The target was a DUF3969 family protein from Pseudomonas.

Here is its sequence: MKMICVPLTLEAMRLLDINDCPDSLLETIHLTDEDYKKLLISGAVETINNTLGKIIDDYEDESINTNEDLIKALAIFKDHLTPENSSIMKKLIHLNTIAIKNHTGLFFFF

And here is the starting minibinder: SQKGRLLTEEEAEKLKKQLLNALPEYKDEIKEIIAKAPIRFSEYQKISLVLRLSSQEQKEEFKKELIERYLNN

The predicted pose of the binder on its target:
């Protein structure tokens, strides 16, 4: 099972770091196998890994949690958006925007 | 990847309690894994989130994944 979440406040992000974040303070999406496949085929994950020095991959957990990196990731997700992947990519763009607004991060539990 | 730290003893006990409550039929296997396996904090985070935020169908799939990954020797 694969999940991406965004803490809705800086305190929520601190609580997540100690595994004590309430459900109401996280925005979360669950990825189906189809969603994950479309995300990988888009090339967005590979581009983020190469550009930001991340390791977003199967059975890996990673985060994007600086303002600079979140802005770069948002541009990458938008650049890789297609009609075929729009359902998952628009959700990621939405989460990325929330993370920027709230000064938190994208957390990948893959 | 960013290196995940390993669980403290207190965190390992909390995870064990969560898993025993969710998978009571695998009580002995859960105790063995918690006692022997080095579990990363990020895995503890993922398990906690899945048990709290997932539908019943998603939880049942995840239980099978846990059994396959950690309980099949």
């Amino acid at each position: 099972m694969k999940m991406i979440c965004v803490p809705l406040t800086l305190e929520a992000m601190r609580l997540l770091d100690i595994n004590d974040c309430p459900d109401s303070l996280l925005e979360t999406i669950h990825l189906t196998d189809e969603d994950y496949k479309k995300l990988l085929i888009s090339g967005a994950v590979e581009t983020i890994n190469n550009t930001l020095g991340k390791i977003i991959d199967d059975y890996e957990d990673e985060s994007i949690n600086t303002n600079e990196d979140l802005i770069k990731a948002l541009a990458i997700f938008k650049d890789h958006l297609t009609p075929e992947n729009s359902s998952i990519m628009k959700k990621l763009i939405h989460l990325n925007t929330i993370a920027i607004k709230n000064h938190t991060g994208l957390f990948f539990f893959f | 990847s960013q290196k995940g730290r390993l669980l403290t003893e207190e965190e390992a006990e909390k995870l064990k309690k969560q898993l025993l409550n969710a998978l009571p039929e695998y009580k002995d296997e859960i105790k063995e894994i918690i006692a022997k396996a080095p579990i990363r904090f990020s895995e503890y985070q993922k398990i906690s989130l899945v048990l709290r935020l997932s539908s019943q169908e998603q939880k049942e799939e995840f239980k099978k994944e846990l059994i396959e990954r950690y309980l099949n020797n």

However plausible they look, the structures and binding effects that follow were all computed, never measured.

## Candidate 1: E43R, L53T

Against the starting design, our first reference, the E43R and L53T candidate won on predicted affinity. In the binder's third helix, Glu43 had faced a like charge, target Asp61, and arginine turned that repulsion into a salt bridge. Further along, Thr53 kept leucine's contact with target Asp23 but traded target Thr28 for a hydrogen bond to target His30. Either edit could have helped, and both entered the reference.

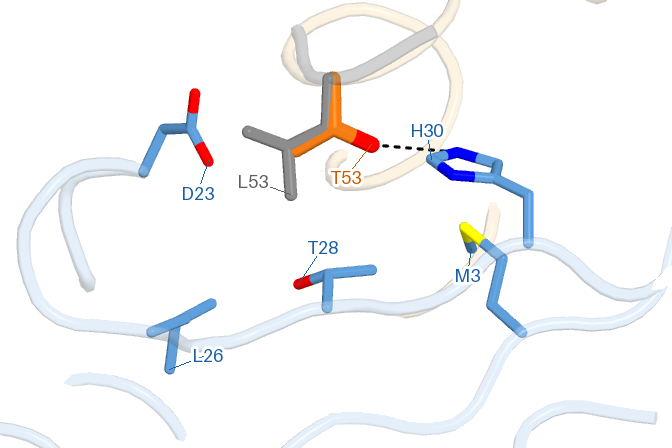
L53T is shown with the old side chain gray, the new one orange, and target residues, including Asp23, Thr28 and His30, blue. Dashes in these pictures mark polar contacts in a single prediction; the text follows the consensus of the predictions, so the two can differ.

## Candidate 2: R43V, Y44T

Incorporating R43V and Y44T sharply reduced predicted affinity. In the reference, Arg43 paired with target Asp61, and Tyr44 rested against target Asn19. The candidate could not be placed reliably, so we can only infer that these shorter, beta-branched residues gave up those contacts or unsettled the helix. Neither was kept.

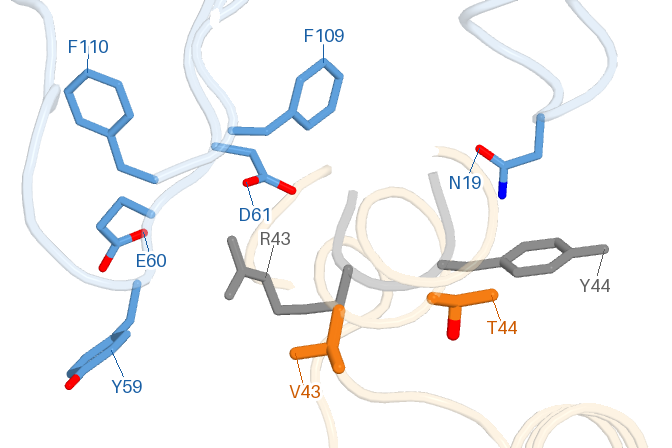
R43V and Y44T appear with target Asn19, Tyr59 and Asp61.

## Candidate 3: L23F

Next came L23F, and modelled binding held steady. Neither leucine nor phenylalanine in this binder loop made lasting contact with the target. Elsewhere, binder Gln2 gained a hydrogen bond to the backbone of target Asp17, without evident benefit. The reference stood.

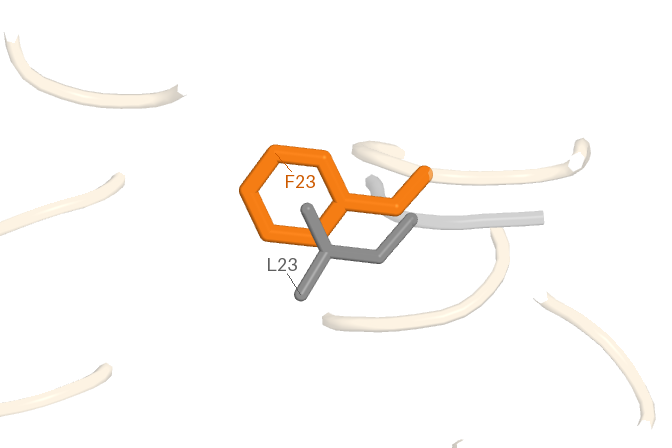
L23F is shown with no target residue near enough to draw.

## Candidate 4: Q45I

Compared with the reference, Q45I came out ahead on predicted affinity. In the third helix, glutamine had hydrogen-bonded to the backbone of target Leu16 and leaned on target Asn19 and Phe109. Isoleucine gave up the bond and packed against those same residues. My reading is that a site flanked by leucine and phenylalanine suited a nonpolar side chain. The edit was carried forward.

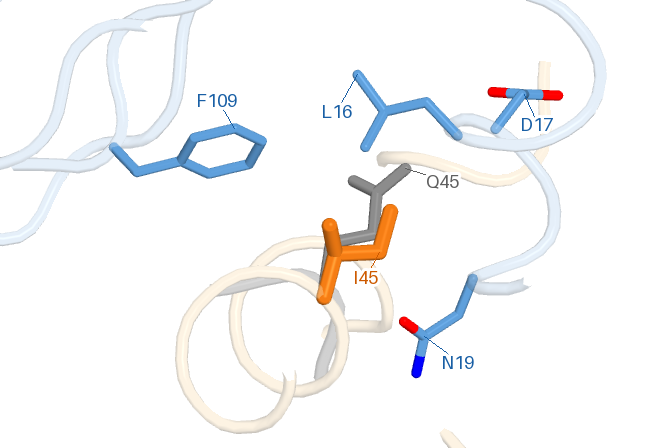
Q45I sits among target Leu16, Asp17, Asn19 and Phe109.

## Candidate 5: V50I, R52D

Adding V50I and R52D to the third helix left expected affinity about the same. Valine had touched target Met1, and the larger isoleucine also reached target Met3. Meanwhile, Asp52 lost arginine's hydrogen bond to the backbone of target Cys21 and only grazed target Asp23. Perhaps gain and loss cancelled, or neither mattered much. Both edits were left behind.

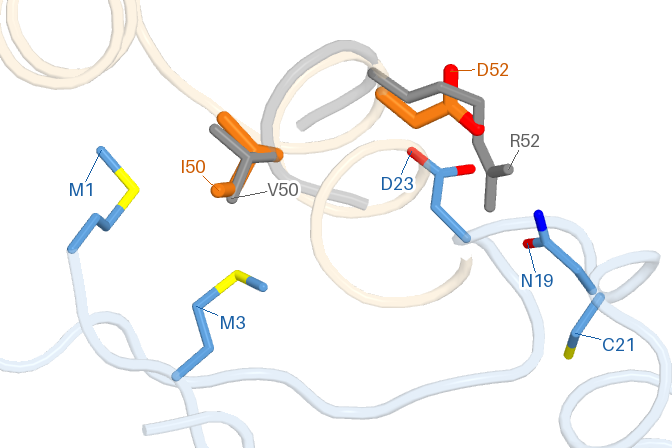
V50I and R52D appear with target Met1, Met3, Cys21 and Asp23.

## Candidate 6: S42F

S42F was tried, and computed binding dropped. The third-helix serine had hydrogen-bonded to target Asp61, whereas phenylalanine merely lay against it. A bulky nonpolar ring was probably a poor neighbour for that carboxylate. Binder Gln2 and Thr53 also lost their packing against target Asp17 and Asp23, respectively. The reference kept serine.

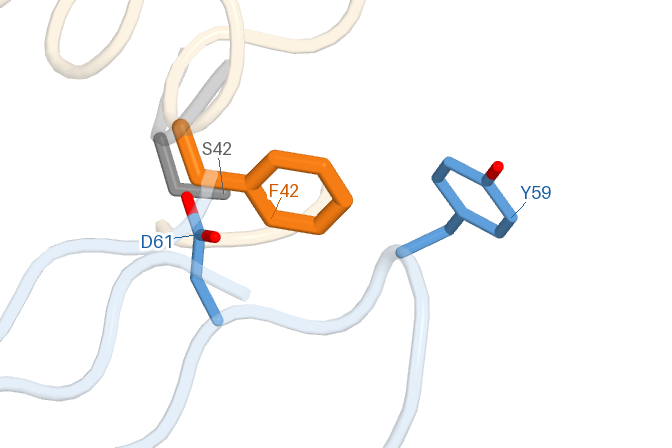
S42F is drawn beside target Tyr59 and Asp61.

## Candidate 7: I45K, K46R, S54A, E61Q

Against the reference, the candidate carrying I45K, K46R, S54A and E61Q lost on predicted affinity. Lys45 kept isoleucine's packing partners and bonded to the backbone of target Leu16, but brought charge into a largely nonpolar site. Arg46 exchanged hydrogen bonds to the backbone of target Met1 and Phe110 for a salt bridge with target Asp61.

Ala54, in a binder loop, settled against target His30, while binder position 61 stayed out of contact. Binder Lys3 also lost its salt bridge to target Glu62. With several plausible culprits, none could be singled out, and the set was dropped.

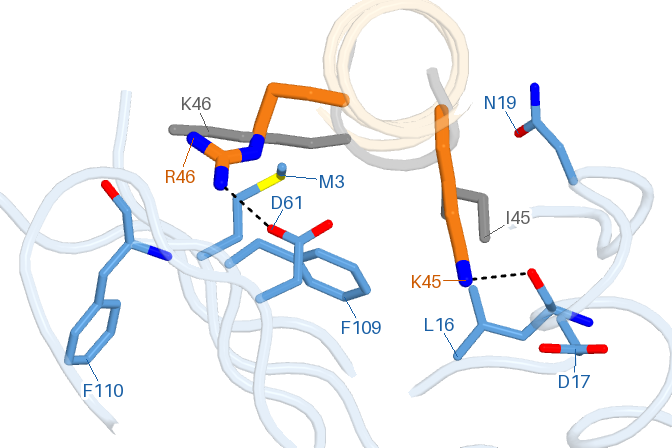
K46R and I45K appear with target Leu16, Asp61, Phe109 and Phe110.

## Candidate 8: K3Y, R43K, S54I, Q58V

Introducing K3Y, R43K, S54I and Q58V greatly lowered predicted affinity. Loop residue Tyr3 surrendered the salt bridge to target Glu62 for contacts with target Asp17 and Phe107. Lys43 still paired with target Asp61, Ile54 found no lasting partner, and Val58 retained target Met1 but lost target His30. The new contacts apparently failed to make up for the old, and the reference was unchanged.

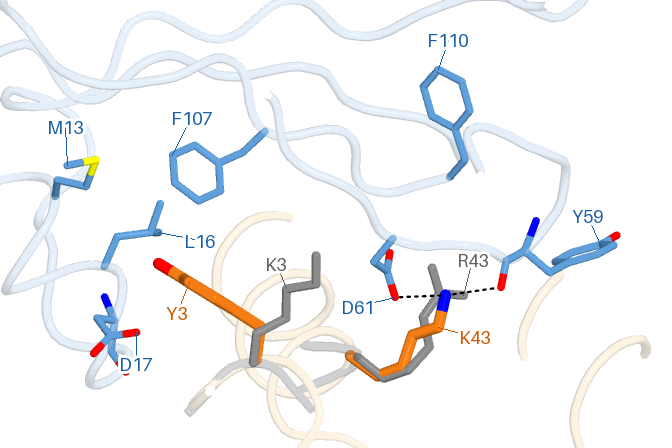
K3Y and R43K are shown with target Asp17, Tyr59, Asp61 and Phe107.

## Candidate 9: R69W

With R69W, modelled binding stayed level. Arginine in the binder's fourth helix had rested on target Tyr59, while tryptophan made no persistent contact. That suggested the packing was worth little here. The edit was not retained.

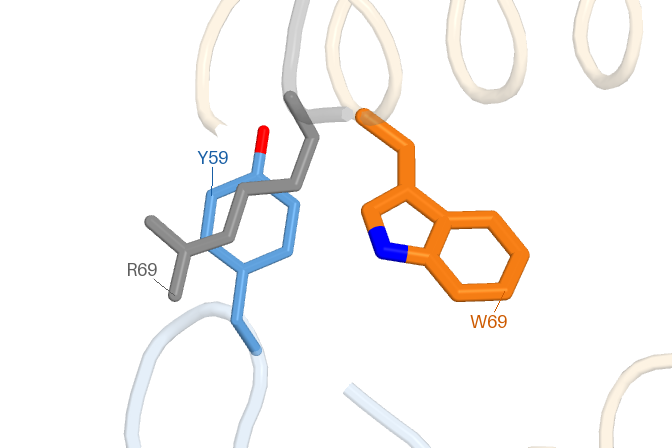
R69W is drawn with target Tyr59.

## Candidate 10: K63I

The K63I candidate beat the reference on predicted affinity. Neither side chain at this fourth-helix position engaged the target steadily, so the contacts did not explain the gain. Better packing within the binder is only a guess. This candidate became the reference.

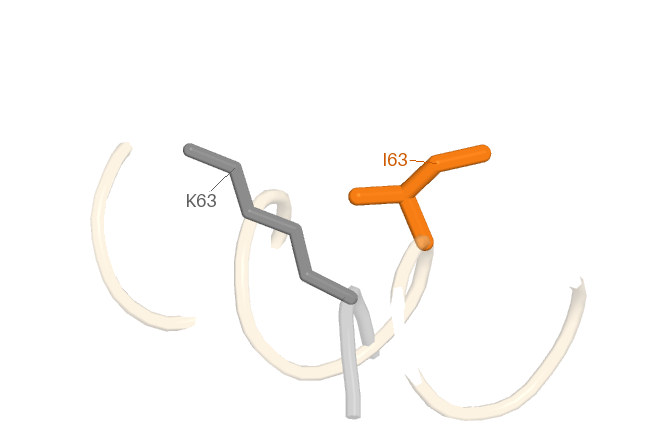
K63I appears with no target residue within drawing range.

## Candidate 11: S42G

Incorporating S42G cut expected affinity severely. Glycine removed the hydroxyl that had bonded to target Asp61, and no dependable bound structure emerged. Losing that bond, or loosening the third helix, may have been costly in this particular sequence. The reference stayed as it was.

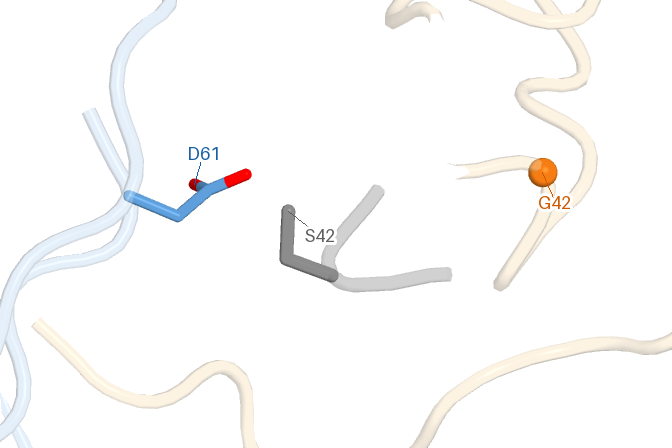
S42G is laid onto the earlier design's pose beside target Asp61.

## Candidate 12: Q58E

Then came Q58E, and computed binding hardly moved. Glutamine and glutamate are similar in shape, and each lay against target Met1 from the fourth helix, so the added charge seemed unimportant. The reference kept glutamine.

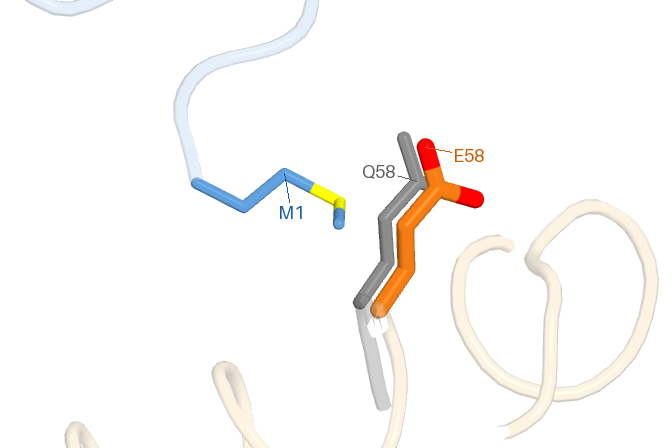
Q58E is shown next to target Met1.

## Candidate 13: F41I, I45L

Set against the reference, F41I with I45L lost heavily on predicted affinity. In the third helix, Phe41 had covered target Ile18 and Asn19, but isoleucine only brushed target Asp17. Leu45 kept the same partners as Ile45. I would suspect the missing aromatic ring, although neither edit was tested alone. Neither went forward.

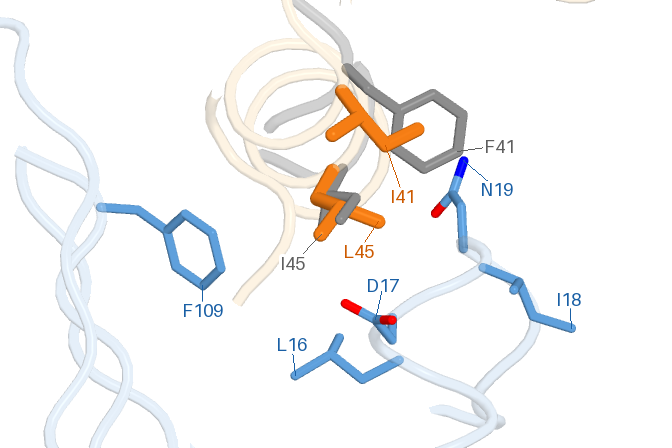
I45L and F41I appear with target Leu16, Ile18, Asn19 and Phe109.

## Candidate 14: I45F, K46T, L49F, E65D

Combining I45F, K46T, L49F and E65D reduced predicted affinity drastically. Binder Ile45, Lys46 and Leu49 had gathered around target Phe109, with binder Lys46 and Glu65 bonding to the backbone of target Met1. The new arrangement was too uncertain to read, but the added rings may have crowded the site while the shorter polar residues fell out of reach. The set was discarded.

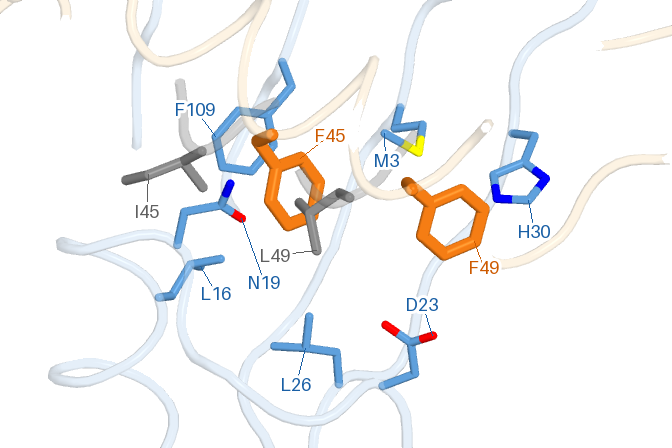
I45F and L49F are drawn with target Met3, Leu16 and Phe109.

## Candidate 15: S54G, R69Y

S54G and R69Y were tried together, and modelled binding was essentially unchanged. The loop serine had only skimmed target Met1 and His30, so glycine had little contact to lose. Tyrosine lay against target Tyr59, as arginine had. The reference held.

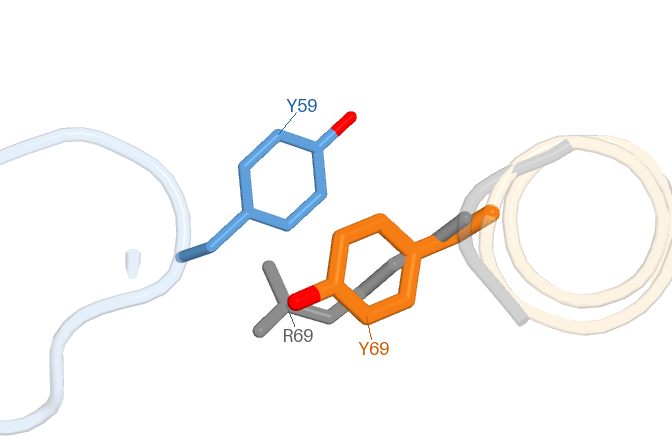
R69Y is shown beside target Tyr59.

## Candidate 16: N21E, S42G, Q58E, R69Y

Against the reference, the combination of N21E, S42G, Q58E and R69Y won on predicted affinity. Position 21, in the binder's first helix, had no stable target contact before or after. Gly42 lost serine's hydrogen bond to target Asp61, but the backbone of binder Arg43 now bonded to that aspartate. Glu58 just grazed target Met1, and Tyr69 maintained contact with target Tyr59.

Remember that S42G alone had been very damaging, while Q58E alone and R69Y alongside S54G had been neutral. The new backbone bond may have compensated, but no single edit can take the credit. All four joined the reference.

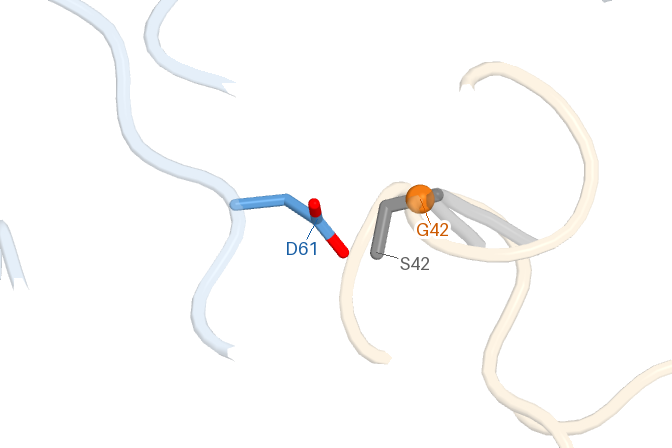
S42G is drawn with target Asp61.

## Candidate 17: S48N, F62V

Bringing in S48N and F62V lowered expected affinity steeply. Ser48, in the third helix, had hydrogen-bonded to target Asn19, while Phe62, in the fourth, scarcely reached target Met1. The candidate yielded no trustworthy placement. Asparagine may have fitted poorly, or losing the ring may have weakened the binder's own fold. Neither edit was kept.

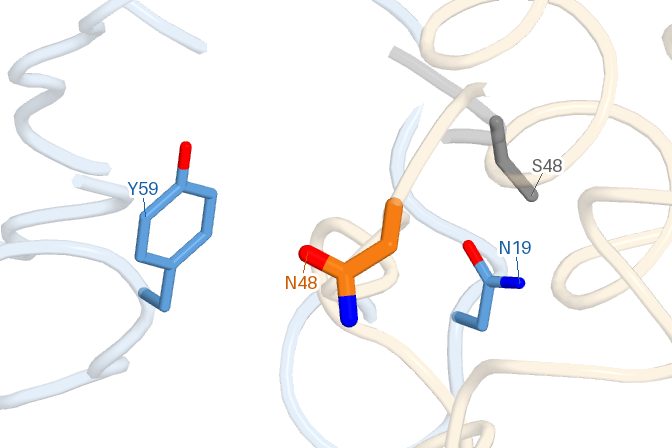
S48N is laid onto the earlier design's pose with target Asn19 and Tyr59.

## Candidate 18: L20I, R52K

With L20I and R52K, computed binding fell. Position 20, in the binder's first helix, remained without a steady target partner, and Lys52 preserved arginine's hydrogen bond to the backbone of target Cys21. The contacts offered no clear explanation, and the reference stood.

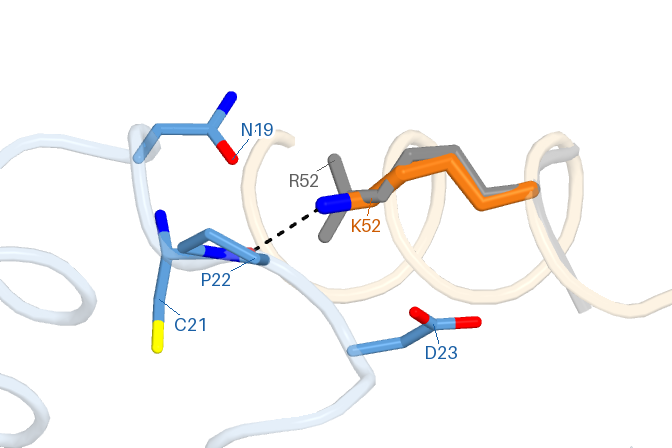
R52K appears with target Asn19, Cys21, Pro22 and Asp23.

## Candidate 19: G42Q, R43K, Y44D, K46R

The candidate with G42Q, R43K, Y44D and K46R fell far behind the reference on predicted affinity. In this stretch of the third helix, Arg43 had engaged target Tyr59, Glu60 and Asp61, Tyr44 had touched target Asn19, and Lys46 had linked target Met1 and Phe110. The new contacts could not be assigned with confidence. Replacing these residues while adding bulk at binder position 42 plausibly disrupted the network, and nothing was carried forward.

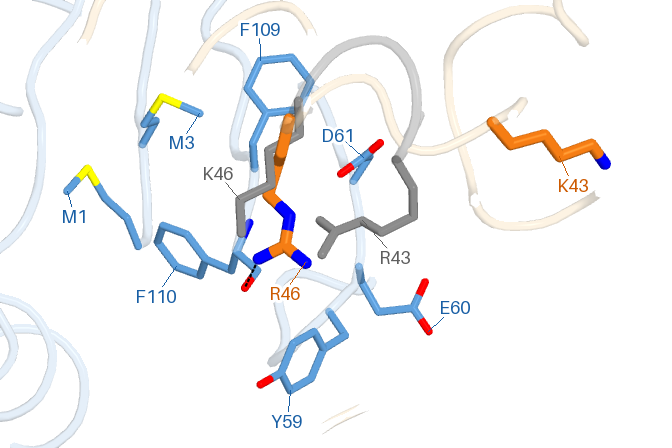
K46R and R43K are shown with target Met1, Glu60, Asp61 and Phe110.

## What the predictions favored

The best design was candidate 16, with predicted binding far better than at the start. It carried N21E, S42G, E43R, Q45I, L53T, Q58E, K63I and R69Y, and its interface was modelled with confidence.

Here is its sequence: SQKGRLLTEEEAEKLKKQLLEALPEYKDEIKEIIAKAPIRFGRYIKISLVLRTSSQEEKEEFIKELIEYYLNN

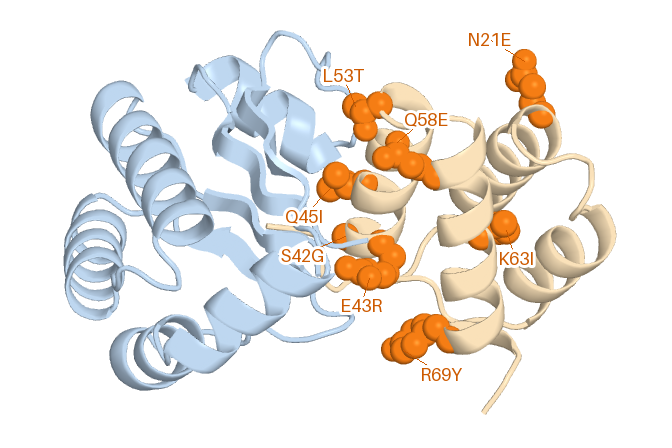
The whole final complex shows the target in pale blue and the binder in pale orange, with side chains that differ from the start as orange spheres.

So what did this target want? The predictions favored an interface carried by the binder's third helix. That meant an aromatic Phe41 against target Ile18 and Asn19, and aliphatic Ile45 and Leu49 around target Phe109. It also meant a positive Arg43 facing target Asp61, and Lys46 reaching the backbone at the target's chain ends. Binder Tyr44 and the small, polar Ser48 met target Asn19, while Thr53 rested on target Asp23. Among these choices, only isoleucine at 45 was isolated by a single edit.

The predictions argued against a bulky ring at binder position 42, and accepted glycine there only in the company of other edits. Less certainly, because the edits came in groups, they disfavored an acid at 43, charge or a large ring at 45, and removing the aromatic side chains at 41 and 44.